The target was the RQC P-site tRNA stabilizing factor.

Target sequence: MRLDKYLKVSRLIKRRTVANEACDAGRVMINGRPAKASADIKPGDSITISFGNREVKVEVLSVQETVRKEEAKEMFRYL

Starting nanobody, numbered sequentially along the chain: QVQLQESGGGLVQPGGSLTLSCAASGYTISDLTMGWFRQAPGKENEGVAAIQVDDGDTTYADSVKGRFTISRDNAKDTVYLRMNSLKPEDTAIYYCASSLIRLPLGSGYRYWGQGTQVTVSS

Structure prediction before any mutation:
């Protein structure tokens, strides 16, 4: 699944444009490496999102294309 | 840029109630995680309540469950913290915080208000 789609479907970042801007600015990493919005995401990957001098790290648990709103928070866990 | 302004703090007796407000500007709050944090004298900053504004999902610190309620008014770009059954240990400076990322109570909040004082004393 594309990284930008995953961020939106999981509701980690609610707006697609915010997700794309973060990826373009190098603020999103997959497994410790900066990733483009088009990068592929799979279960077991770690995602790090940087906003300012703070980081948020999650593990990808599932990559389902369509999830209910209440199920989206189960697609990842915070590290 | 998100700008946050708290209001509604003050002096209240034990058992009393207050409602804090946090007005956001620069972003529509429906895209944000919003949280309330507090810092009592001599203590570390702690998370009190958070809301995922788009779906209304809430999280509370154990110390405030059943007494405090976080809510939102998306039309006014404002979140509220209704505090009931206040205790002297609730005395603190209360901060509103927000993030563009879905966050639990904890770290990662980027934007912070200036704080509002809540004092619970007889």
């Amino acid at each position: 699944m594309r990284l930008d789609k995953y961020l939106k479907v999981s509701r980690l970042i609610k707006r697609r444009t915010v997700a794309n801007e973060a990826c373009d600015a190098g603020r999103v990493m997959i497994n410790g490496r900066p990733a483009k919005a088009s990068a592929d995401i799979k279960p077991g990957d770690s995602i790090t999102i940087s906003f300012g001098n703070r980081e948020v790290k999650v593990e990808v648990l599932s990559v389902q294309e369509t999830v209910r709103k209440e199920e989206a928070k189960e697609m990842f866990r915070y590290l | 840029q998100v700008q946050l302004q708290e209001s509604g703090g003050g002096l209240v007796q034990p058992g009393g109630s207050l409602t804090l407000s946090c007005a956001a500007s620069g972003y529509t709050i429906s895209d944000l995680t919003m949280g309330w944090f507090r810092q009592a004298p001599g203590k570390e900053n702690e998370g009190v309540a958070a809301i995922q504004v788009d779906d209304g999902d809430t999280t509370y610190a154990d110390s405030v469950k059943g007494r405090f309620t976080i809510s939102r008014d998306n039309a006014k770009d404002t979140v509220y913290l209704r505090m009931n059954s206040l205790k002297p240990e609730d005395t603190a400076i209360y901060y509103c915080a927000s993030s563009l990322i879905r966050l639990p109570l904890g770290s990662g909040y980027r934007y912070w208000g200036q704080g509002t004082q809540v004092t619970v004393s007889s």

All structures and effects described here came from computational prediction, and none was confirmed by experiment.

## Trial 1: R110M

R110 lay in CDR3 of the starting binder, which served as the first reference and could not be placed reliably on the target. The predicted effect of R110M on binding was positive, and the variant became the reference. M110 rested against target F51, on a strand. A flexible, nonpolar side chain probably suited this aromatic surface better than a charged one.

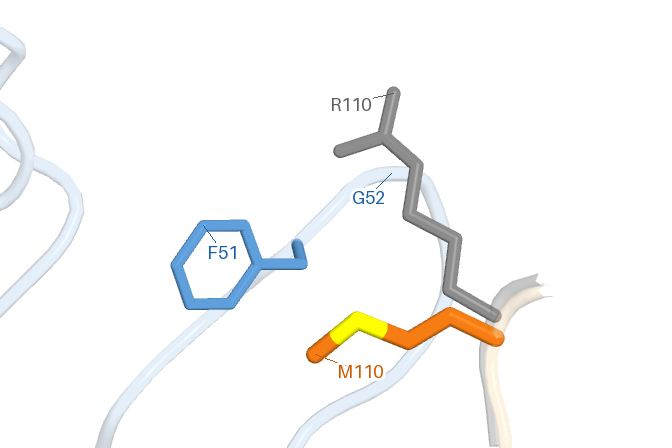
R110M is shown near target F51 and G52, with the old side chain gray, the new one orange and target residues blue. These views use one predicted model apiece and draw its polar contacts as dashes; the text follows the consensus of the predictions, so the two can differ.

## Trial 2: L103F

L103F altered a CDR3 leucine that packed against target V56. According to the model, it likely diminished binding, and leucine was kept. The variant had no dependable pose, perhaps because the larger, rigid ring fitted poorly where leucine had sat.

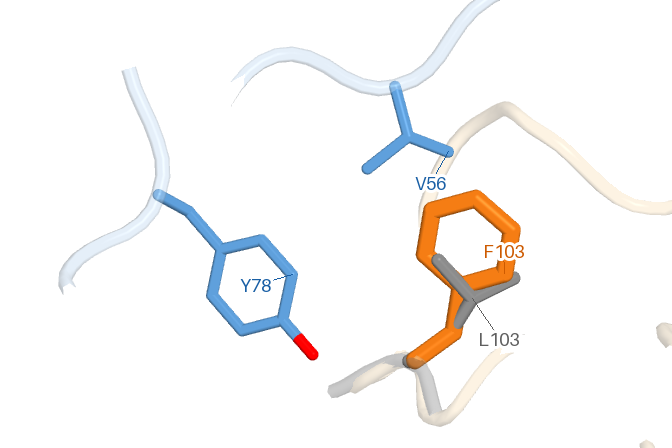
L103F is shown with target V56 and Y78.

## Trial 3: Y27F

Y27F removed the hydroxyl from a CDR1 tyrosine that grazed target V18. Carrying it, the binder was predicted to bind about as well as the reference, which was retained. F27 made no consistent target contact, suggesting that the hydroxyl and the light touch on V18 contributed little at this stage.

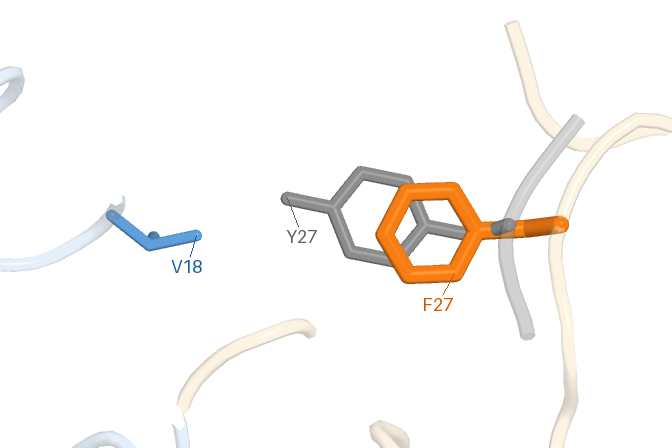
Y27F is shown with target V18.

## Trial 4: D54K

D54K reversed the charge of a CDR2 residue lying against target K14. Its computed effect on binding was strongly negative, and it was discarded. No reliable pose remained. K14 belonged to a basic loop that also held R11 and R15, which would be expected to repel an added lysine.

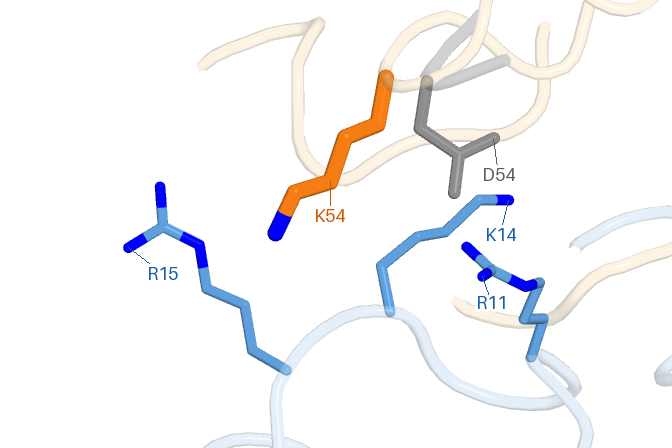
D54K is shown with target R11, K14 and R15.

## Trial 5: R102S

R102S shortened a CDR3 arginine that packed against target R11 and L12. That residue also formed a backbone-to-backbone hydrogen bond with L12 and a backbone hydrogen bond to target Y78. The model indicated that the substitution likely weakened binding, so arginine stayed. The complex became uncertain. Serine retained the same backbone groups, but the long side chain may have been needed to hold them in position.

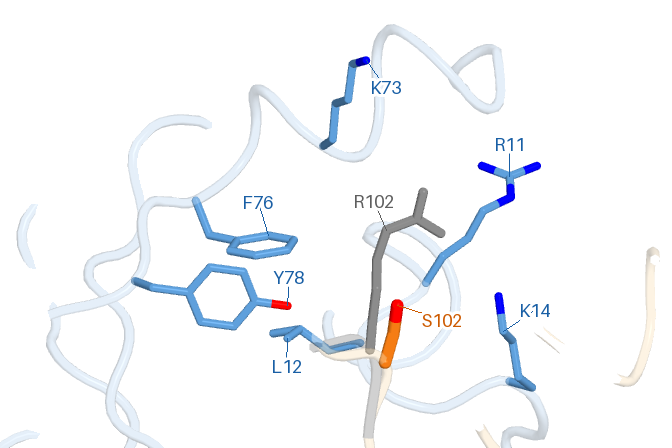
R102S is shown with nearby target residues, including R11, L12 and Y78.

## Trial 6: D57S

Binder D57, in CDR2, formed a salt bridge with K73 on a target helix. With D57S, the binder was predicted to be much weaker than the reference, and the substitution was dropped. No convincing pose emerged. Serine could form hydrogen bonds but could not balance the lysine's charge, a likely cause of the loss.

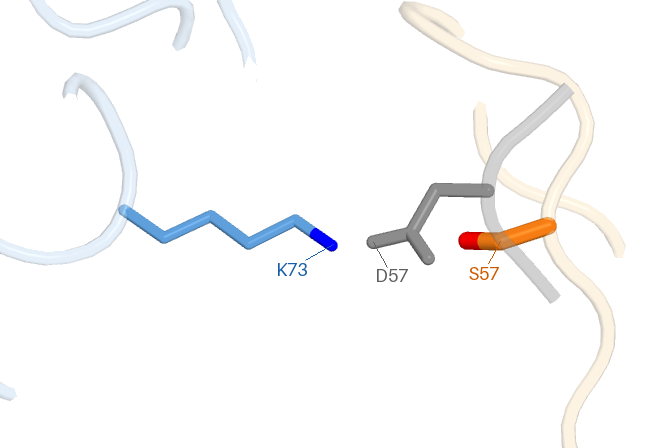
D57S is shown with target K73.

## Trial 7: R102Y

R102Y put an aromatic ring in place of the CDR3 arginine that contacted target R11, L12 and Y78. The modelled effect on binding was negative, and the reference stood. The binder again lacked a settled pose. Since neither a small nor a bulky replacement served, arginine's reach, flexibility or charge probably mattered more than size alone.

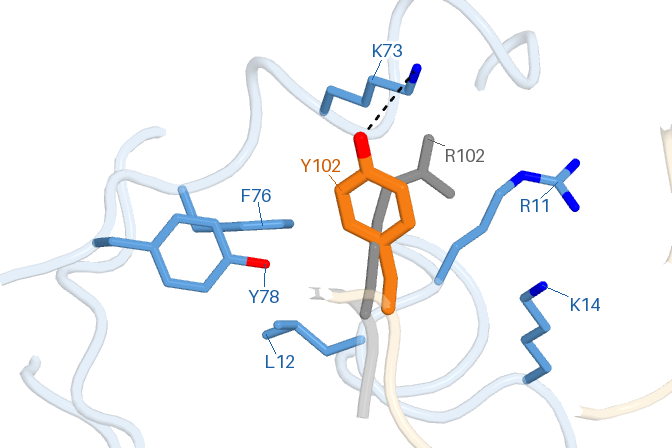
R102Y is shown with nearby target residues, including R11, L12 and Y78.

## Trial 8: D57G

D57G removed the CDR2 side chain that paired with target K73. By the model's estimate, it likely reduced binding sharply, and it was not kept. The variant could not be positioned with confidence. Like serine, glycine offered K73 no countercharge, and it may also have loosened the loop.

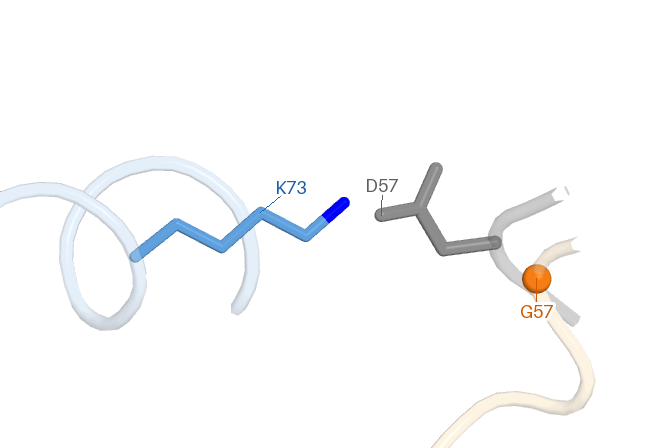
D57G is shown with target K73.

## Trial 9: D57A

D57A left only a methyl group where the binder's aspartate had met target K73. This binder was predicted to be weaker than the reference, so aspartate remained. The pose was again unreliable. The contacts did not explain why the decline was smaller than with serine or glycine, but all three results pointed to a need for the negative charge.

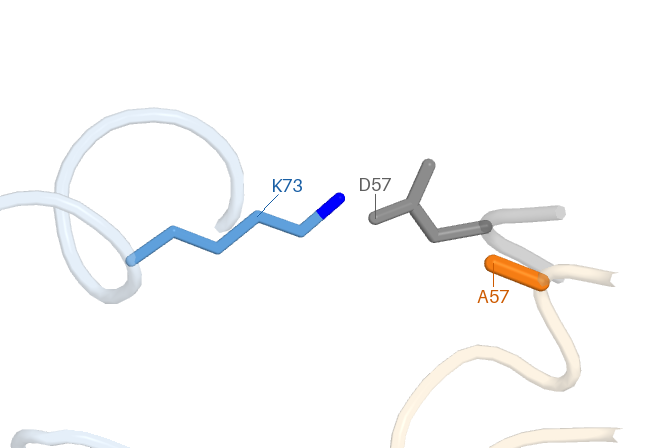
D57A is shown with target K73.

## Trial 10: S30G

S30G altered a CDR1 serine that only brushed target K14. Its predicted effect on binding was essentially neutral, and the reference was unchanged. G30 had no persistent contact with the target, so the serine side chain had apparently added little.

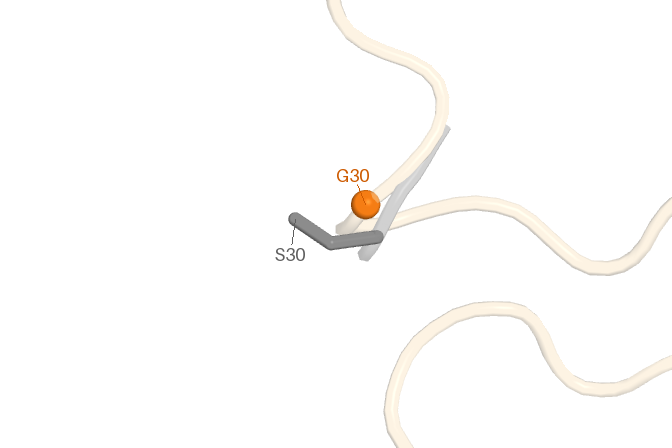
S30G is shown with no target residue close enough to draw.

## Trial 11: Q52R

Q52R replaced a CDR2 glutamine that made no consistent target contact. The model suggested that it likely diminished binding, and it was set aside. The variant lacked a trustworthy pose. Target R11 and K14 lay nearby, so a longer, positive side chain may have introduced repulsion or crowding.

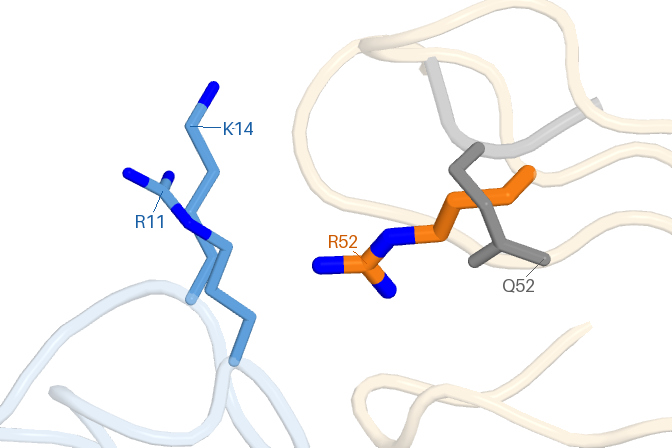
Q52R is shown with target R11 and K14.

## Trial 12: S30D

S30D placed an acid at the CDR1 position where serine grazed target K14. Carrying it, the binder was predicted to be stronger, and it became the reference. D30 formed a salt bridge with target R15 and packed against V18.

The surrounding contacts also shifted. Binder I29 gained a backbone hydrogen bond to target K14, and binder L32 settled against I13 and K14. Meanwhile, binder D31 lost its salt bridge with R15, binder D54 its packing on K14, and binder I101 its packing on target L12. D30 had apparently taken over as the partner of R15, seating CDR1 more favorably along the basic loop.

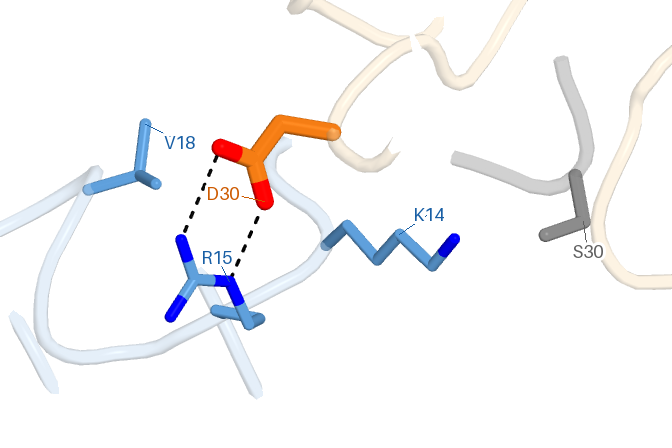
S30D is shown with target K14, R15 and V18, with the old binder laid onto the new pose.

## Trial 13: L103R

L103R introduced a charge at the CDR3 position that packed against target V56. The computed effect on binding was strongly negative, and leucine was retained. No reliable pose was found. Burying a charge against valine was probably costly, and together with L103F the result suggested a preference for an aliphatic side chain of moderate size.

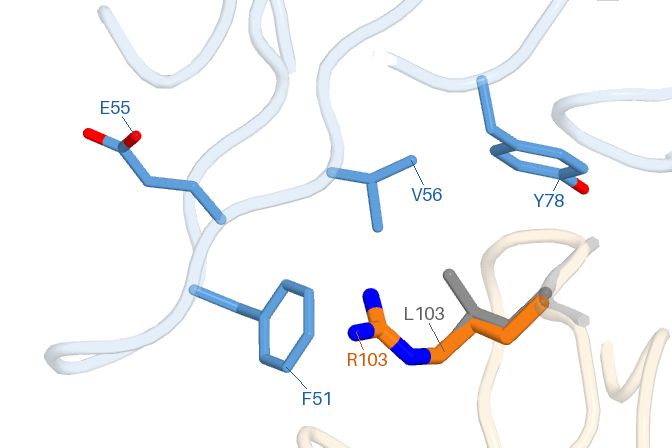
L103R is shown with target F51, E55, V56 and Y78.

## Trial 14: L100I

L100I moved the branch point of a CDR3 side chain that packed against target F51. According to the model, it likely enhanced binding, and it was carried forward. I100 still lay against F51, while binder Y27 gained a hydrogen bond to target R15. Branching nearer the backbone may have adjusted how the loops sat, although the contacts did not establish a cause.

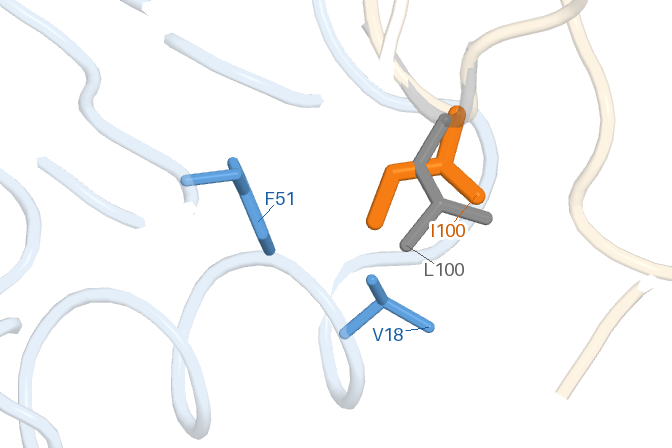
L100I is shown with target V18 and F51.

## Trial 15: D31N

D31N neutralized a CDR1 aspartate that now made only glancing contact with target K14. The resulting binder was predicted to be about as strong as the reference, which stayed in place. N31 touched K14 just as lightly. With binder D30 engaging target R15, the neighboring charge seemed dispensable.

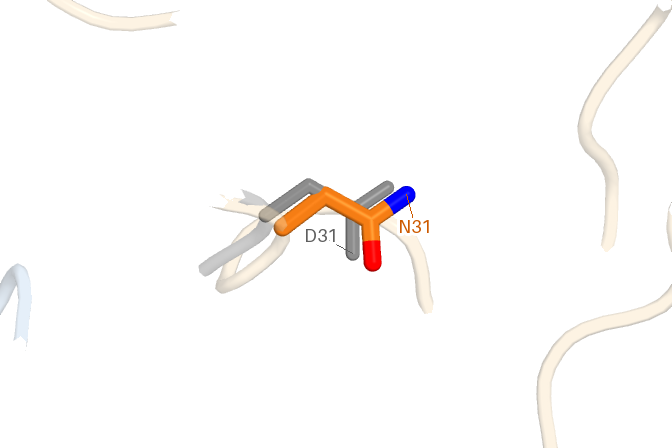
D31N is shown with no target residue close enough to draw.

## Trial 16: D55V

D55V replaced a CDR2 aspartate that packed against target K69 and formed a salt bridge with K73. Its predicted effect on binding was strongly negative, and it was rejected. V55 kept the K69 contact but could not pair with K73.

CDR1 also rearranged, losing the hydrogen bonds from Y27 to target R15 and from I29 to K14, along with the D30 salt bridge. Binder Y27 instead packed against target V18, and binder D31 packed and paired with R15. Both the missing charge near the lysines and this wider shift may have contributed.

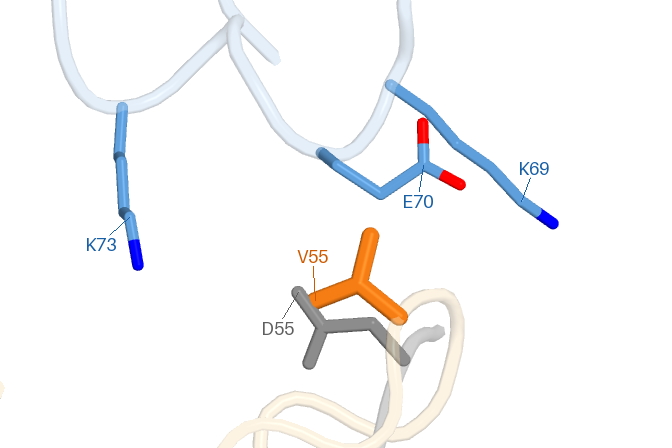
D55V is shown with target K69, E70 and K73.

## Trial 17: D30S/M110R

D30S/M110R restored two starting residues. In the reference, binder D30 paired with target R15 and touched V18, while M110 packed against target F51. The model indicated that the pair likely weakened binding greatly, and neither was kept.

R110 still reached F51, but S30 only skimmed target K14. Binder D31 returned to R15 and binder D54 to K14, while the Y27 and I29 hydrogen bonds and the packing of L32 on target I13 disappeared. The loss agreed with trials 1 and 12, but could not be apportioned between the substitutions.

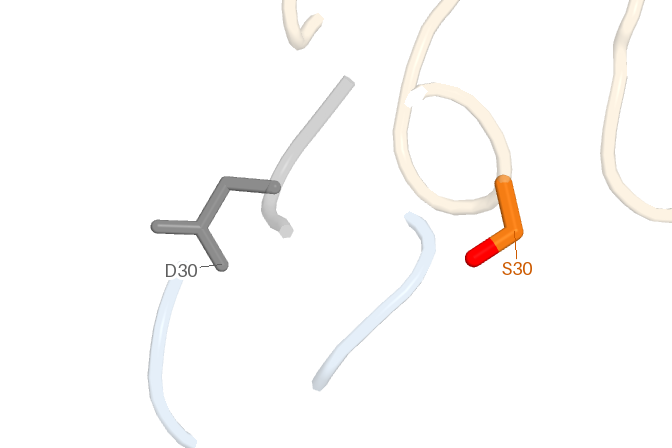
D30S is shown with the old binder laid onto the new pose and no target residue close enough to draw.

## Trial 18: L32T/D57S

L32T/D57S altered the CDR1 leucine lying against target I13 and K14 and the CDR2 aspartate paired with target K73. Carrying both, the binder was predicted to be much weaker than the reference, and both were discarded. No dependable pose remained. D57S alone had caused a large decline earlier and could have accounted for this one, leaving the effect of threonine unresolved.

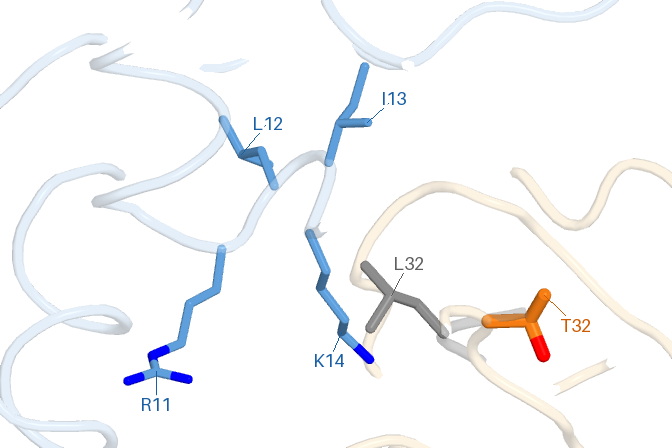
L32T is shown with target R11, L12, I13 and K14.

## Trial 19: L32V/G108S

L32V/G108S shortened the CDR1 leucine that packed against target I13 and K14, and replaced a CDR3 glycine that grazed target R54 and E55. The computed effect on binding was positive, and both were kept.

V32 retained only the K14 contact, while S108 packed against target R54 and hydrogen-bonded to it. Binder L103 gained contact with target F51 as binder I100 lost it. Binder D30 left target V18, and binder D55 lost its salt bridge with K73, suggesting that this particular bridge was not essential. The new hydrogen bond offered a plausible reason for the gain, but neither substitution was tested alone.

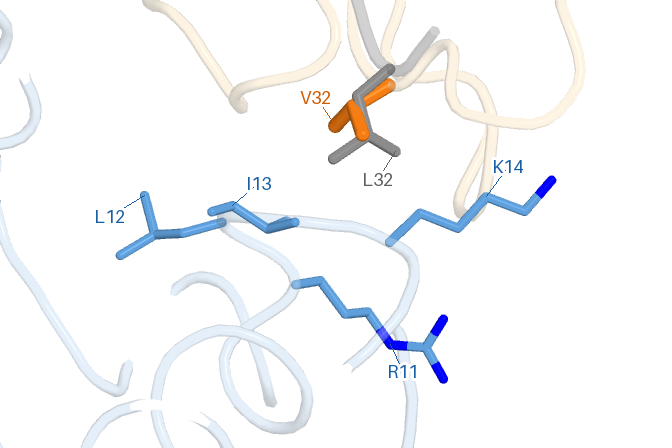
L32V is shown with target R11, L12, I13 and K14.

## The resulting design

The best design carried S30D/L32V/L100I/G108S/R110M. It had a confidently modelled interface and was predicted to bind far better than the starting nanobody.

Final sequence: QVQLQESGGGLVQPGGSLTLSCAASGYTIDDVTMGWFRQAPGKENEGVAAIQVDDGDTTYADSVKGRFTISRDNAKDTVYLRMNSLKPEDTAIYYCASSIIRLPLGSSYMYWGQGTQVTVSS

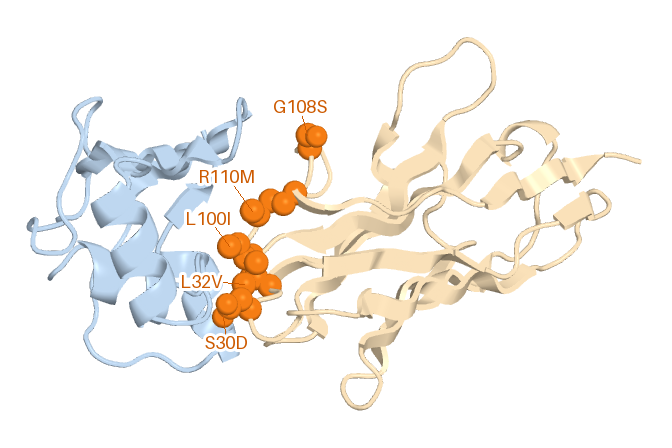
The final complex is shown with the target pale blue, the binder pale orange and side chains that differ from the start as orange spheres.

The predictions favored acidic binder residues facing the target's basic loop and helix. In the final complex, binder D30 paired with target R15, D54 with R11, and D57 with K73, while D55 lay against K69. In CDR1, Y27 hydrogen-bonded to target R15, I29 made a backbone hydrogen bond to K14, and the small, nonpolar V32 packed against K14.

On the target's strands, the predictions favored mainly aliphatic side chains from CDR3. Binder I101 covered target I49 and F51, L103 met F51 and V56, P104 rested on Y78, and M110 packed against F51. Isoleucine was preferred at binder position 100, although it ended without a direct contact. Binder R102 held target L12 and Y78 through backbone hydrogen bonds, and the small, polar S108 engaged target R54.

The predictions argued against positive charge at binder positions 52 and 54, removal of the acid at 57, valine at 55, serine or tyrosine at 102, and an aromatic or basic side chain at 103.